# A nanobody against a WYL domain: reading the interface

A binding site made mostly of β-strands poses a mixed chemical problem. Its hydrophobic side chains favor burial, while the polar groups beside them need new partners if a binder displaces their water. The target here, a WYL domain-containing protein from an unclassified Geomicrobium, offered such a site to a nanobody. Every structure and every effect on binding described here was computed, not measured.

Target sequence: MLYALRQSLEKRRRVQIIYQAKSGKLTQRDVTVYRLNDVDVIVWCHMKGAVRTLKQTNILAVEDTRSSTS

Starting nanobody: QVQLQESGGGLVQAGGSLRLSCAASGQTDSIAYAGWFRQAPGKEREFVALIRWSGLRPYYADSVQGRFTISRDNAETTVYLQMNSLKPEDTAVYYCAAAAVDPSRSSPSETYWGQGTQVTVSS

Here is the predicted structure of the unmutated complex.
Amino acid sequence: MLYALRQSLEKRRRVQIIYQAKSGKLTQRDVTVYRLNDVDVIVWCHMKGAVRTLKQTNILAVEDTRSSTS
Amino acid sequence: QVQLQESGGGLVQAGGSLRLSCAASGQTDSIAYAGWFRQAPGKEREFVALIRWSGLRPYYADSVQGRFTISRDNAETTVYLQMNSLKPEDTAVYYCAAAAVDPSRSSPSETYWGQGTQVTVSS
């Protein structure tokens, strides 16, 4: 998980995340990581066109859209 | 509408194994992800495992990595959680969850939860 977030940050790769919102809902978001710190991830949310701050503990899954090949 | 029904919980000694099942019914073609969460008394609900409905890639919490395996039969709408090397701290109510995404919308539409199944691990 952290490896994929770091790859997004370093290589400006677009990734899909599954994020558990405060309501308990599971959301799918298409983002590029802008900044990582110990507790937060600052991302560009491509579907919303906005910067968002996400809690790392609420990120349940990270998939690189380019990693589906071989 | 998606309905989720868990089964397979029970009492087991430490070091033992259990397999949980979550049968999904209704409009299951809308499911994008399914998984397991757990809640012990006096604690917040904790993520356990998640599996992508297509492609079947699994994800695990650090506390269960290497001991638990989530799987799904592609031909069926049942999600399994194989729990090995169980510890007393795994004692909790385990909930199945499914996230459904409507392709006609720009945001997720629904999250569905099961009623929960008790897992008790004795020392």

Numbering ran sequentially along each chain, without an antibody scheme. In the starting model, binder Y33 and L50 rested on target I18, framework F37 and F47 on target L60, and binder A99 on target L26. Binder Y59 hydrogen-bonded to target E63 and the backbone of target V62, and binder T111 to the backbone of target L26. Each round mutated the template, meaning the best nanobody so far, and was compared with it.

## CDR2 and target E63

In round 1, the R57→L mutation compromised predicted affinity. This CDR2 arginine had only grazed target E63, yet the leucine variant could not be placed confidently. Losing a positive charge near the glutamate may have mattered, though so faint a contact explained little.

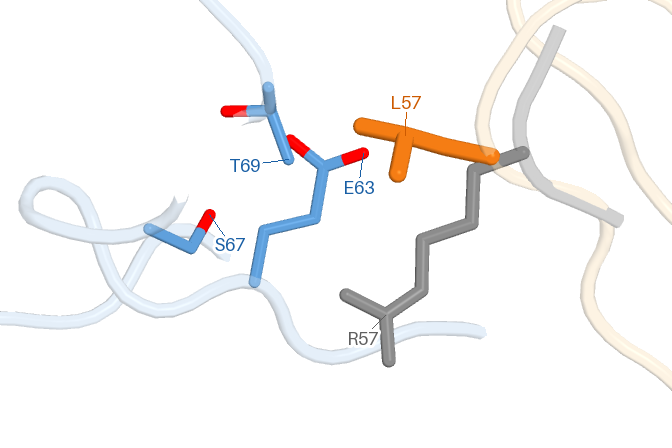
R57→L near target E63, S67 and T69, with the old side chain in gray, the new one in orange and target residues in blue. Here and below, any dashes link polar atoms that lie close in one sampled model; the text goes by what most predictions agree on, which may be fewer bonds.

Introduced in round 2, R52→N gave a lower predicted affinity. Binder R52, also in CDR2, had packed against target E63 and formed a salt bridge with it. Short, neutral asparagine could not supply that charge pairing, and no reliable complex emerged.

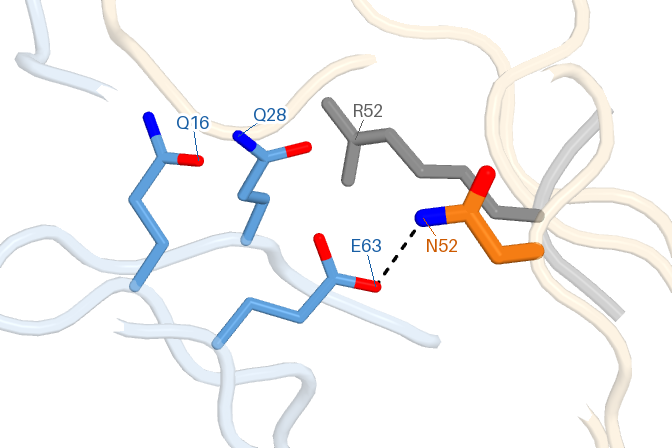
R52→N beside target Q16, Q28 and E63.

Round 3 set R52→Y against the template, and the predicted advantage went to the template. Tyrosine offered bulk, but its rigid, uncharged ring was presumably a poor substitute for a flexible arginine against target E63. The binding mode was again uncertain.

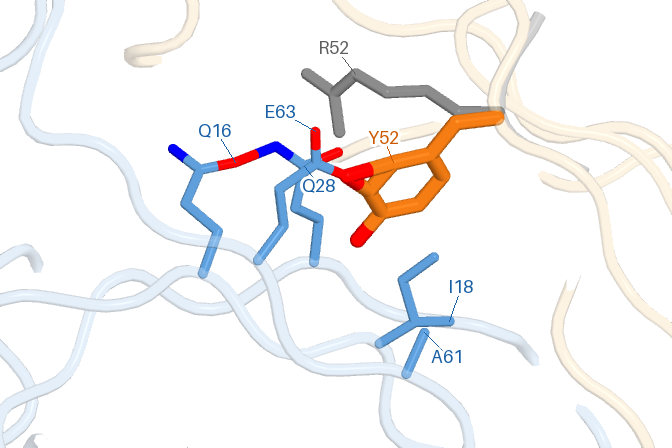
R52→Y with target I18, A61 and E63 among its neighbors.

In round 4, R52→K + R57→Q + Y59→K weakened predicted binding. Lysine kept the charge at binder position 52, but the variant gave up the tyrosine that had lain on target A61 and E63 and made hydrogen bonds there. No dependable pose remained, and the blame could not be divided among the mutations.

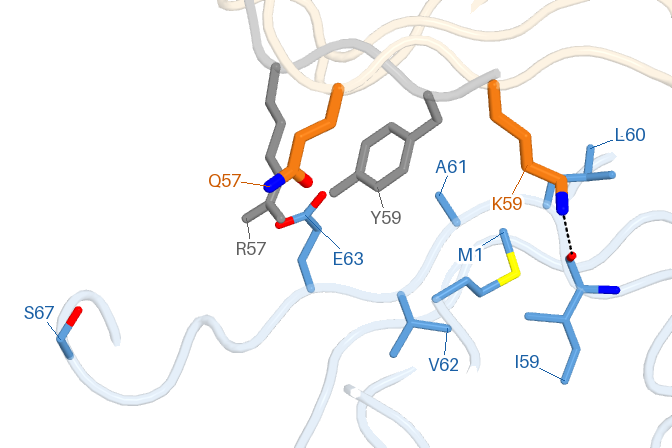
Y59→K and R57→Q near target A61, V62 and E63.

With Y33→F + R52→L + R57→N in round 5, predicted affinity was roughly conserved. In CDR1, binder F33 kept target I18 and added L26. Binder L52 packed on target I18 and E63, and binder N57 hydrogen-bonded to that glutamate. Binder L50 gained target L60 and A61, while binder A99 lost target L26. The salt bridge was therefore dispensable in this combination, perhaps offset by the new contacts. The starting design remained the template.

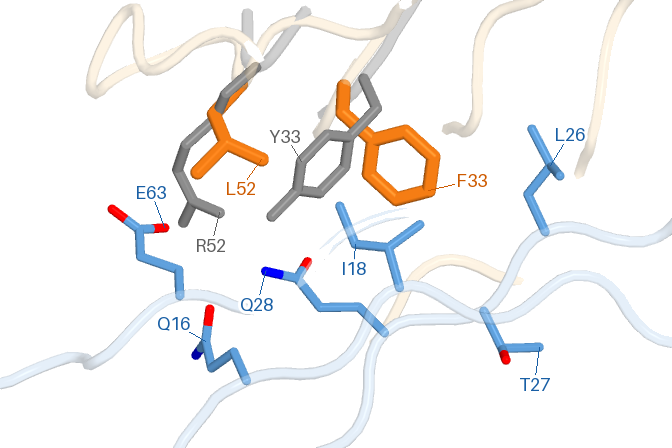
Y33→F and R52→L around target I18, L26 and E63.

## Target I18, L26 and the neighboring strand

Round 6 compared A99→L with the template, and the variant held a large predicted advantage. This CDR3 alanine had touched only target L26, whereas leucine reached both I18 and L26, probably burying hydrophobic surface that a methyl group could not cover. Binder Y33 also gained target A61, while binder Y59 stopped packing on target E63 but kept its hydrogen bonds. This variant became the template.

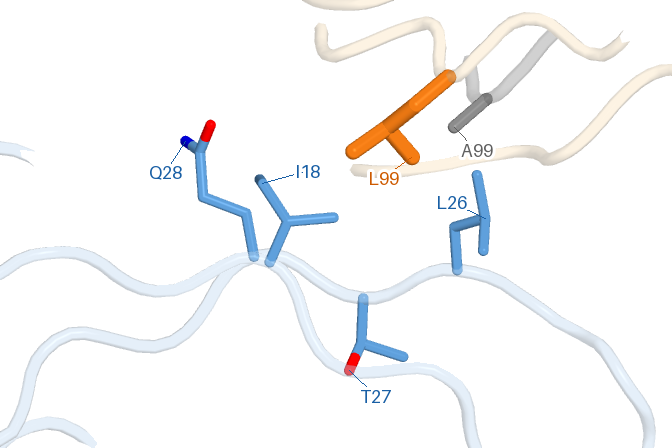
A99→L beside target I18, L26, T27 and Q28.

In round 7, A32→T + Y59→V + L99→F sharply compromised predicted affinity. Binder A32 in CDR1 had merely brushed target Q28, but the other mutations removed the tyrosine's hydrogen bonding and put a bulkier ring where leucine had met target I18 and L26. The complex became unresolved, with no single cause identifiable.

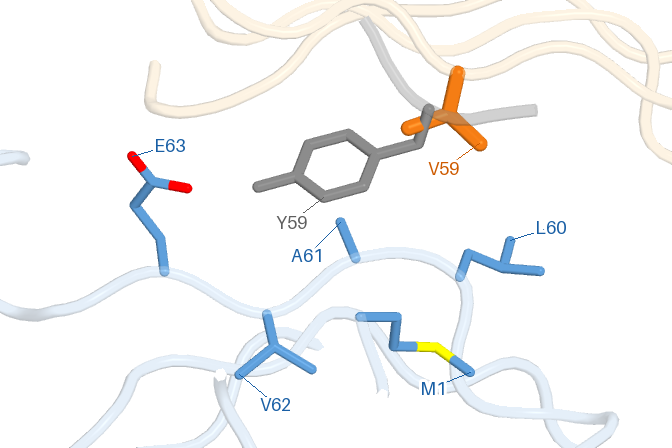
Y59→V near target L60, A61, V62 and E63.

Introduced in round 8, S54→R left predicted affinity about the same. Neither serine nor arginine at this CDR2 position touched the target consistently, so the added charge apparently found no partner. The template stood.

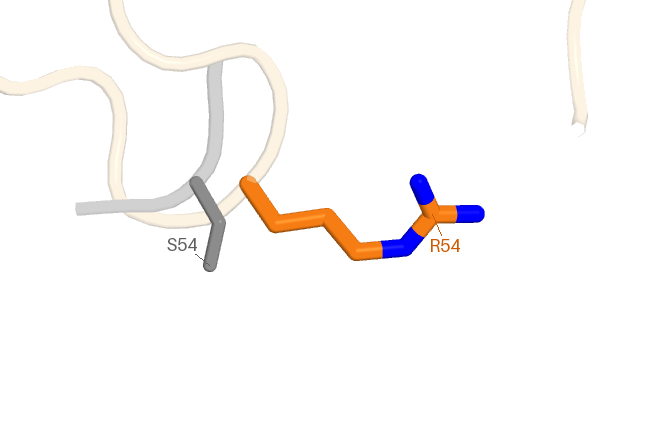
S54→R, with no target residue close enough to be drawn.

In round 9, Y59→I fell far behind the template in predicted binding. Isoleucine was hydrophobic enough to suit target A61, but lacked the tyrosine's reach and had no side-chain group to bond with target V62 or E63. The nanobody found no convincing placement.

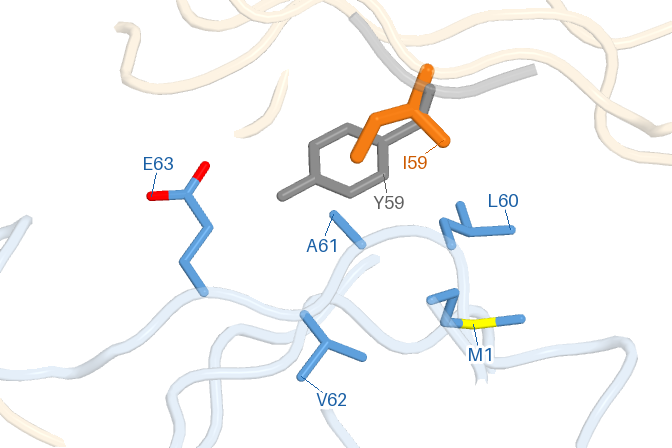
Y59→I facing target A61, V62 and E63.

The Y33→D + S107→E + T111→F mutations of round 10 greatly reduced predicted affinity. Binder Y33 had covered target I18 and A61, an unpromising place to bury a carboxylate. In CDR3, T111 had packed on target L26 and bonded to its backbone, while S107 had no lasting contact. No trustworthy pose survived, and the individual effects could not be separated.

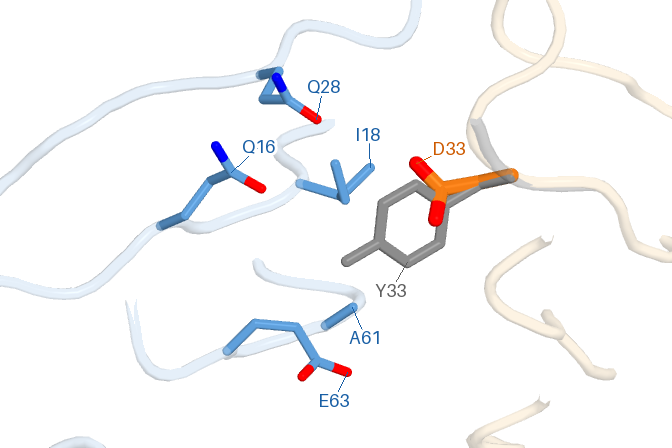
Y33→D near target I18, A61 and E63, with the variant laid onto the earlier design's pose.

## CDR3 along target K25 to Q28, and CDR2 across the site

With S109→T in round 11, predicted affinity was essentially conserved. This CDR3 serine had just skimmed target L26, and threonine made no persistent contact, so little seemed to be at stake. The mutation was not kept.

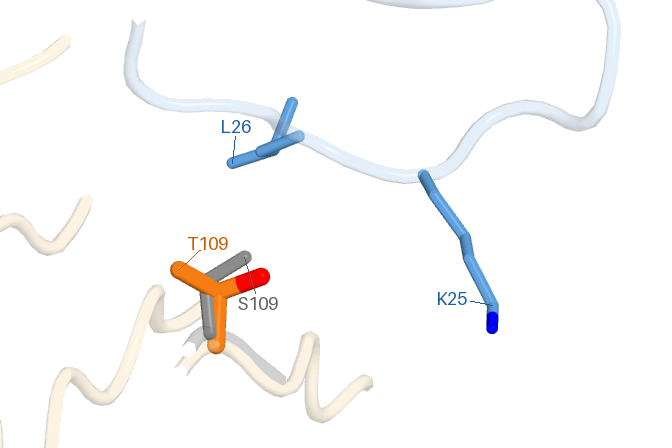
S109→T near target K25 and L26.

Round 12 tested Y59→L, and the predicted advantage lay heavily with the template. Like isoleucine, leucine lacked both the ring and the hydroxyl that had lain beside target A61 to E63, and its pose was equally unresolved. Moving the side chain's branch point had not helped.

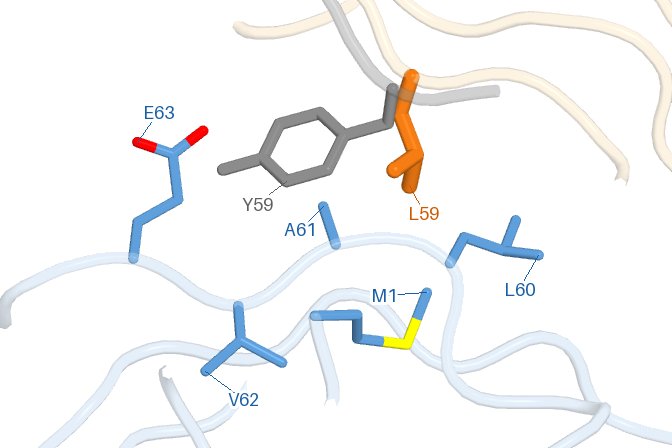
Y59→L beside target A61, V62 and E63.

In round 13, R57→G + Y59→H + L99→Y severely compromised predicted affinity. In this template, binder R57 formed a salt bridge with target E63, which glycine could not do. Histidine shortened the ring at binder position 59, and tyrosine added bulk and polarity at 99, beside target I18 and L26. Any of these might explain why the complex could not be modelled with confidence.

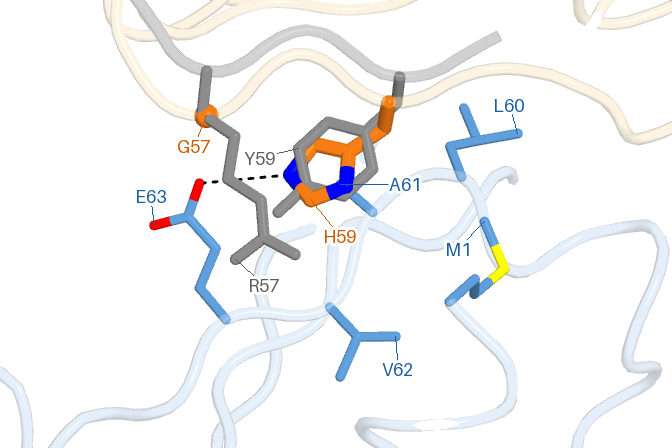
Y59→H and R57→G near target A61, V62 and E63.

Introduced in round 14, S109→D improved predicted affinity. Where serine had skimmed target L26, aspartate packed on target T27 and hydrogen-bonded to the backbone of target Q28. A carboxylate is a good acceptor for a backbone NH, a role the hydroxyls of serine and threonine had not filled here. Binder V101 also gained target Q28, and binder R105 target M47, suggesting that CDR3 had settled closer. This variant became the template.

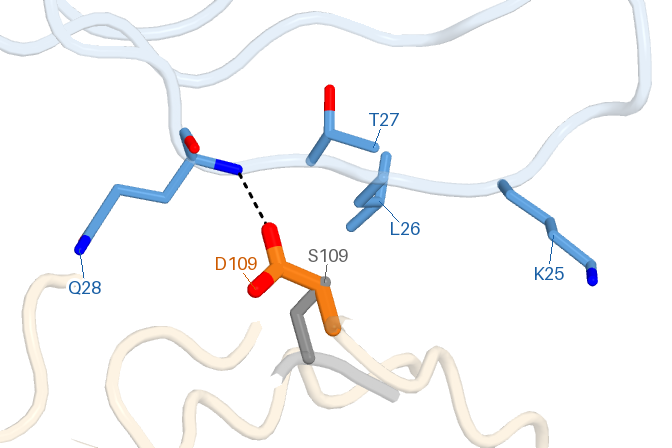
S109→D alongside target K25, L26, T27 and Q28.

In round 15, Y59→V alone lost to the template by a wide predicted margin. Valine made only glancing contact with target L60 and A61, and the hydrogen bonds to target V62 and E63 disappeared. This supported the inference that aliphatic side chains could not replace the tyrosine's reach and polar tip.

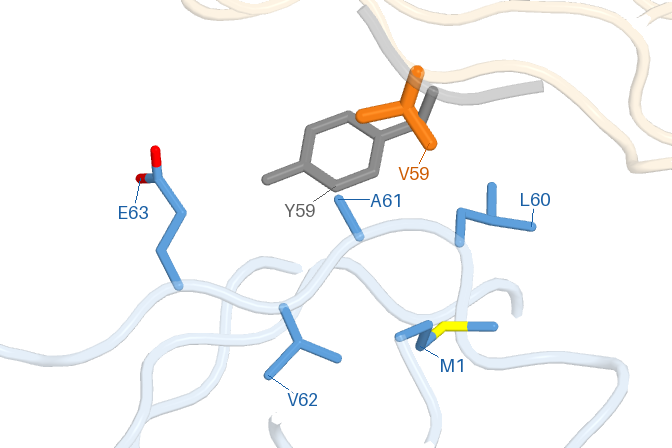
Y59→V opposite target L60, A61, V62 and E63.

The R57→P mutation of round 16 cut predicted affinity steeply. The salt bridge to target E63 vanished, and proline made no regular contact in its place. Its ring may also have constrained the CDR2 backbone.

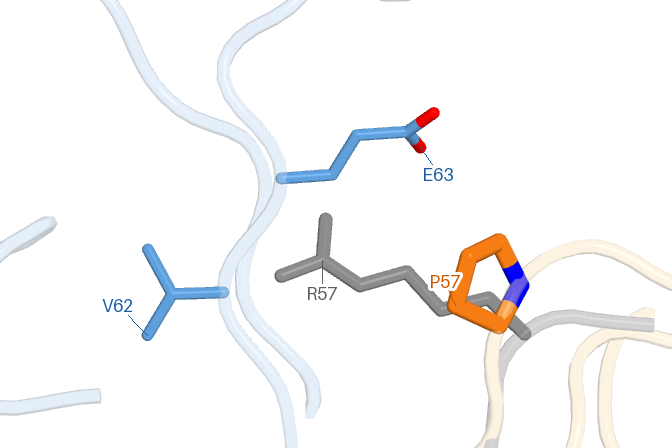
R57→P near target V62 and E63.

With S54→R + S104→Y + S106→R in round 17, predicted affinity improved, and the variant became the template. None of these positions in CDR2 and CDR3 held a stable target contact before or after, and binder T111 lost its packing on target K25, so the contacts did not explain the gain. S54→R alone had been neutral on an earlier template, but no mutation could be credited individually here.

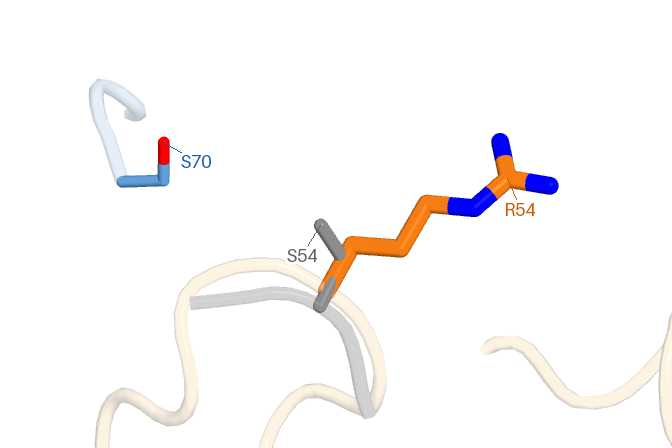
S54→R near target S70.

## The whole interface

The best design overall carried S54→R + A99→L + S104→Y + S106→R + S109→D. It was predicted to bind far better than the starting nanobody, although its modelled interface was only moderately confident.

Final nanobody: QVQLQESGGGLVQAGGSLRLSCAASGQTDSIAYAGWFRQAPGKEREFVALIRWRGLRPYYADSVQGRFTISRDNAETTVYLQMNSLKPEDTAVYYCAALAVDPYRRSPDETYWGQGTQVTVSS

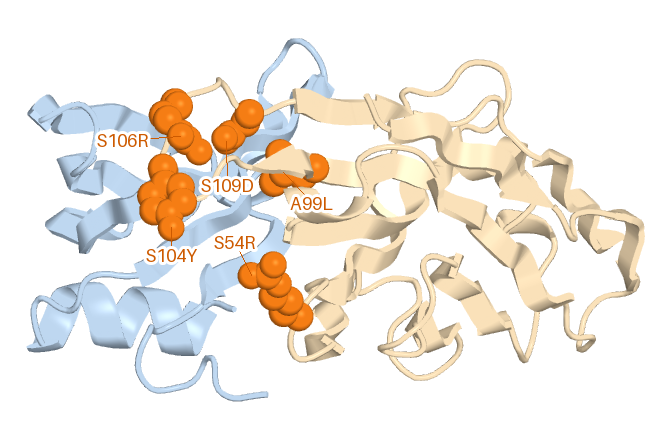
The final complex, with the target in pale blue, the binder in pale orange and side chains that differ from the start as orange spheres.

## What this target wants from a binder

The predictions favored hydrophobic cover over target I18, L26 and L60. Leucine at binder position 99 gave the largest gain, alongside an aromatic ring at 33, leucine at 50 and the framework phenylalanines at 37 and 47. Rings at 99 and aspartate at 33 appeared only in unfavorable combinations, so the case against them was weaker.

Along target A61 to E63, the predictions favored tyrosine at binder position 59, which combined packing with hydrogen bonding, and strongly disfavored valine, isoleucine and leucine. They also favored keeping arginines at 52 and 57 near target E63. Asparagine or tyrosine at 52 and leucine or proline at 57 were choices to avoid, although L52 with N57 was tolerated alongside F33.

Along target L26 to Q28, the predictions favored polar CDR3 side chains able to pair with the backbone: aspartate at binder position 109, alongside the existing T111 and R105. Binder R54, Y104 and R106 were favored only as a set, for reasons the contacts did not reveal.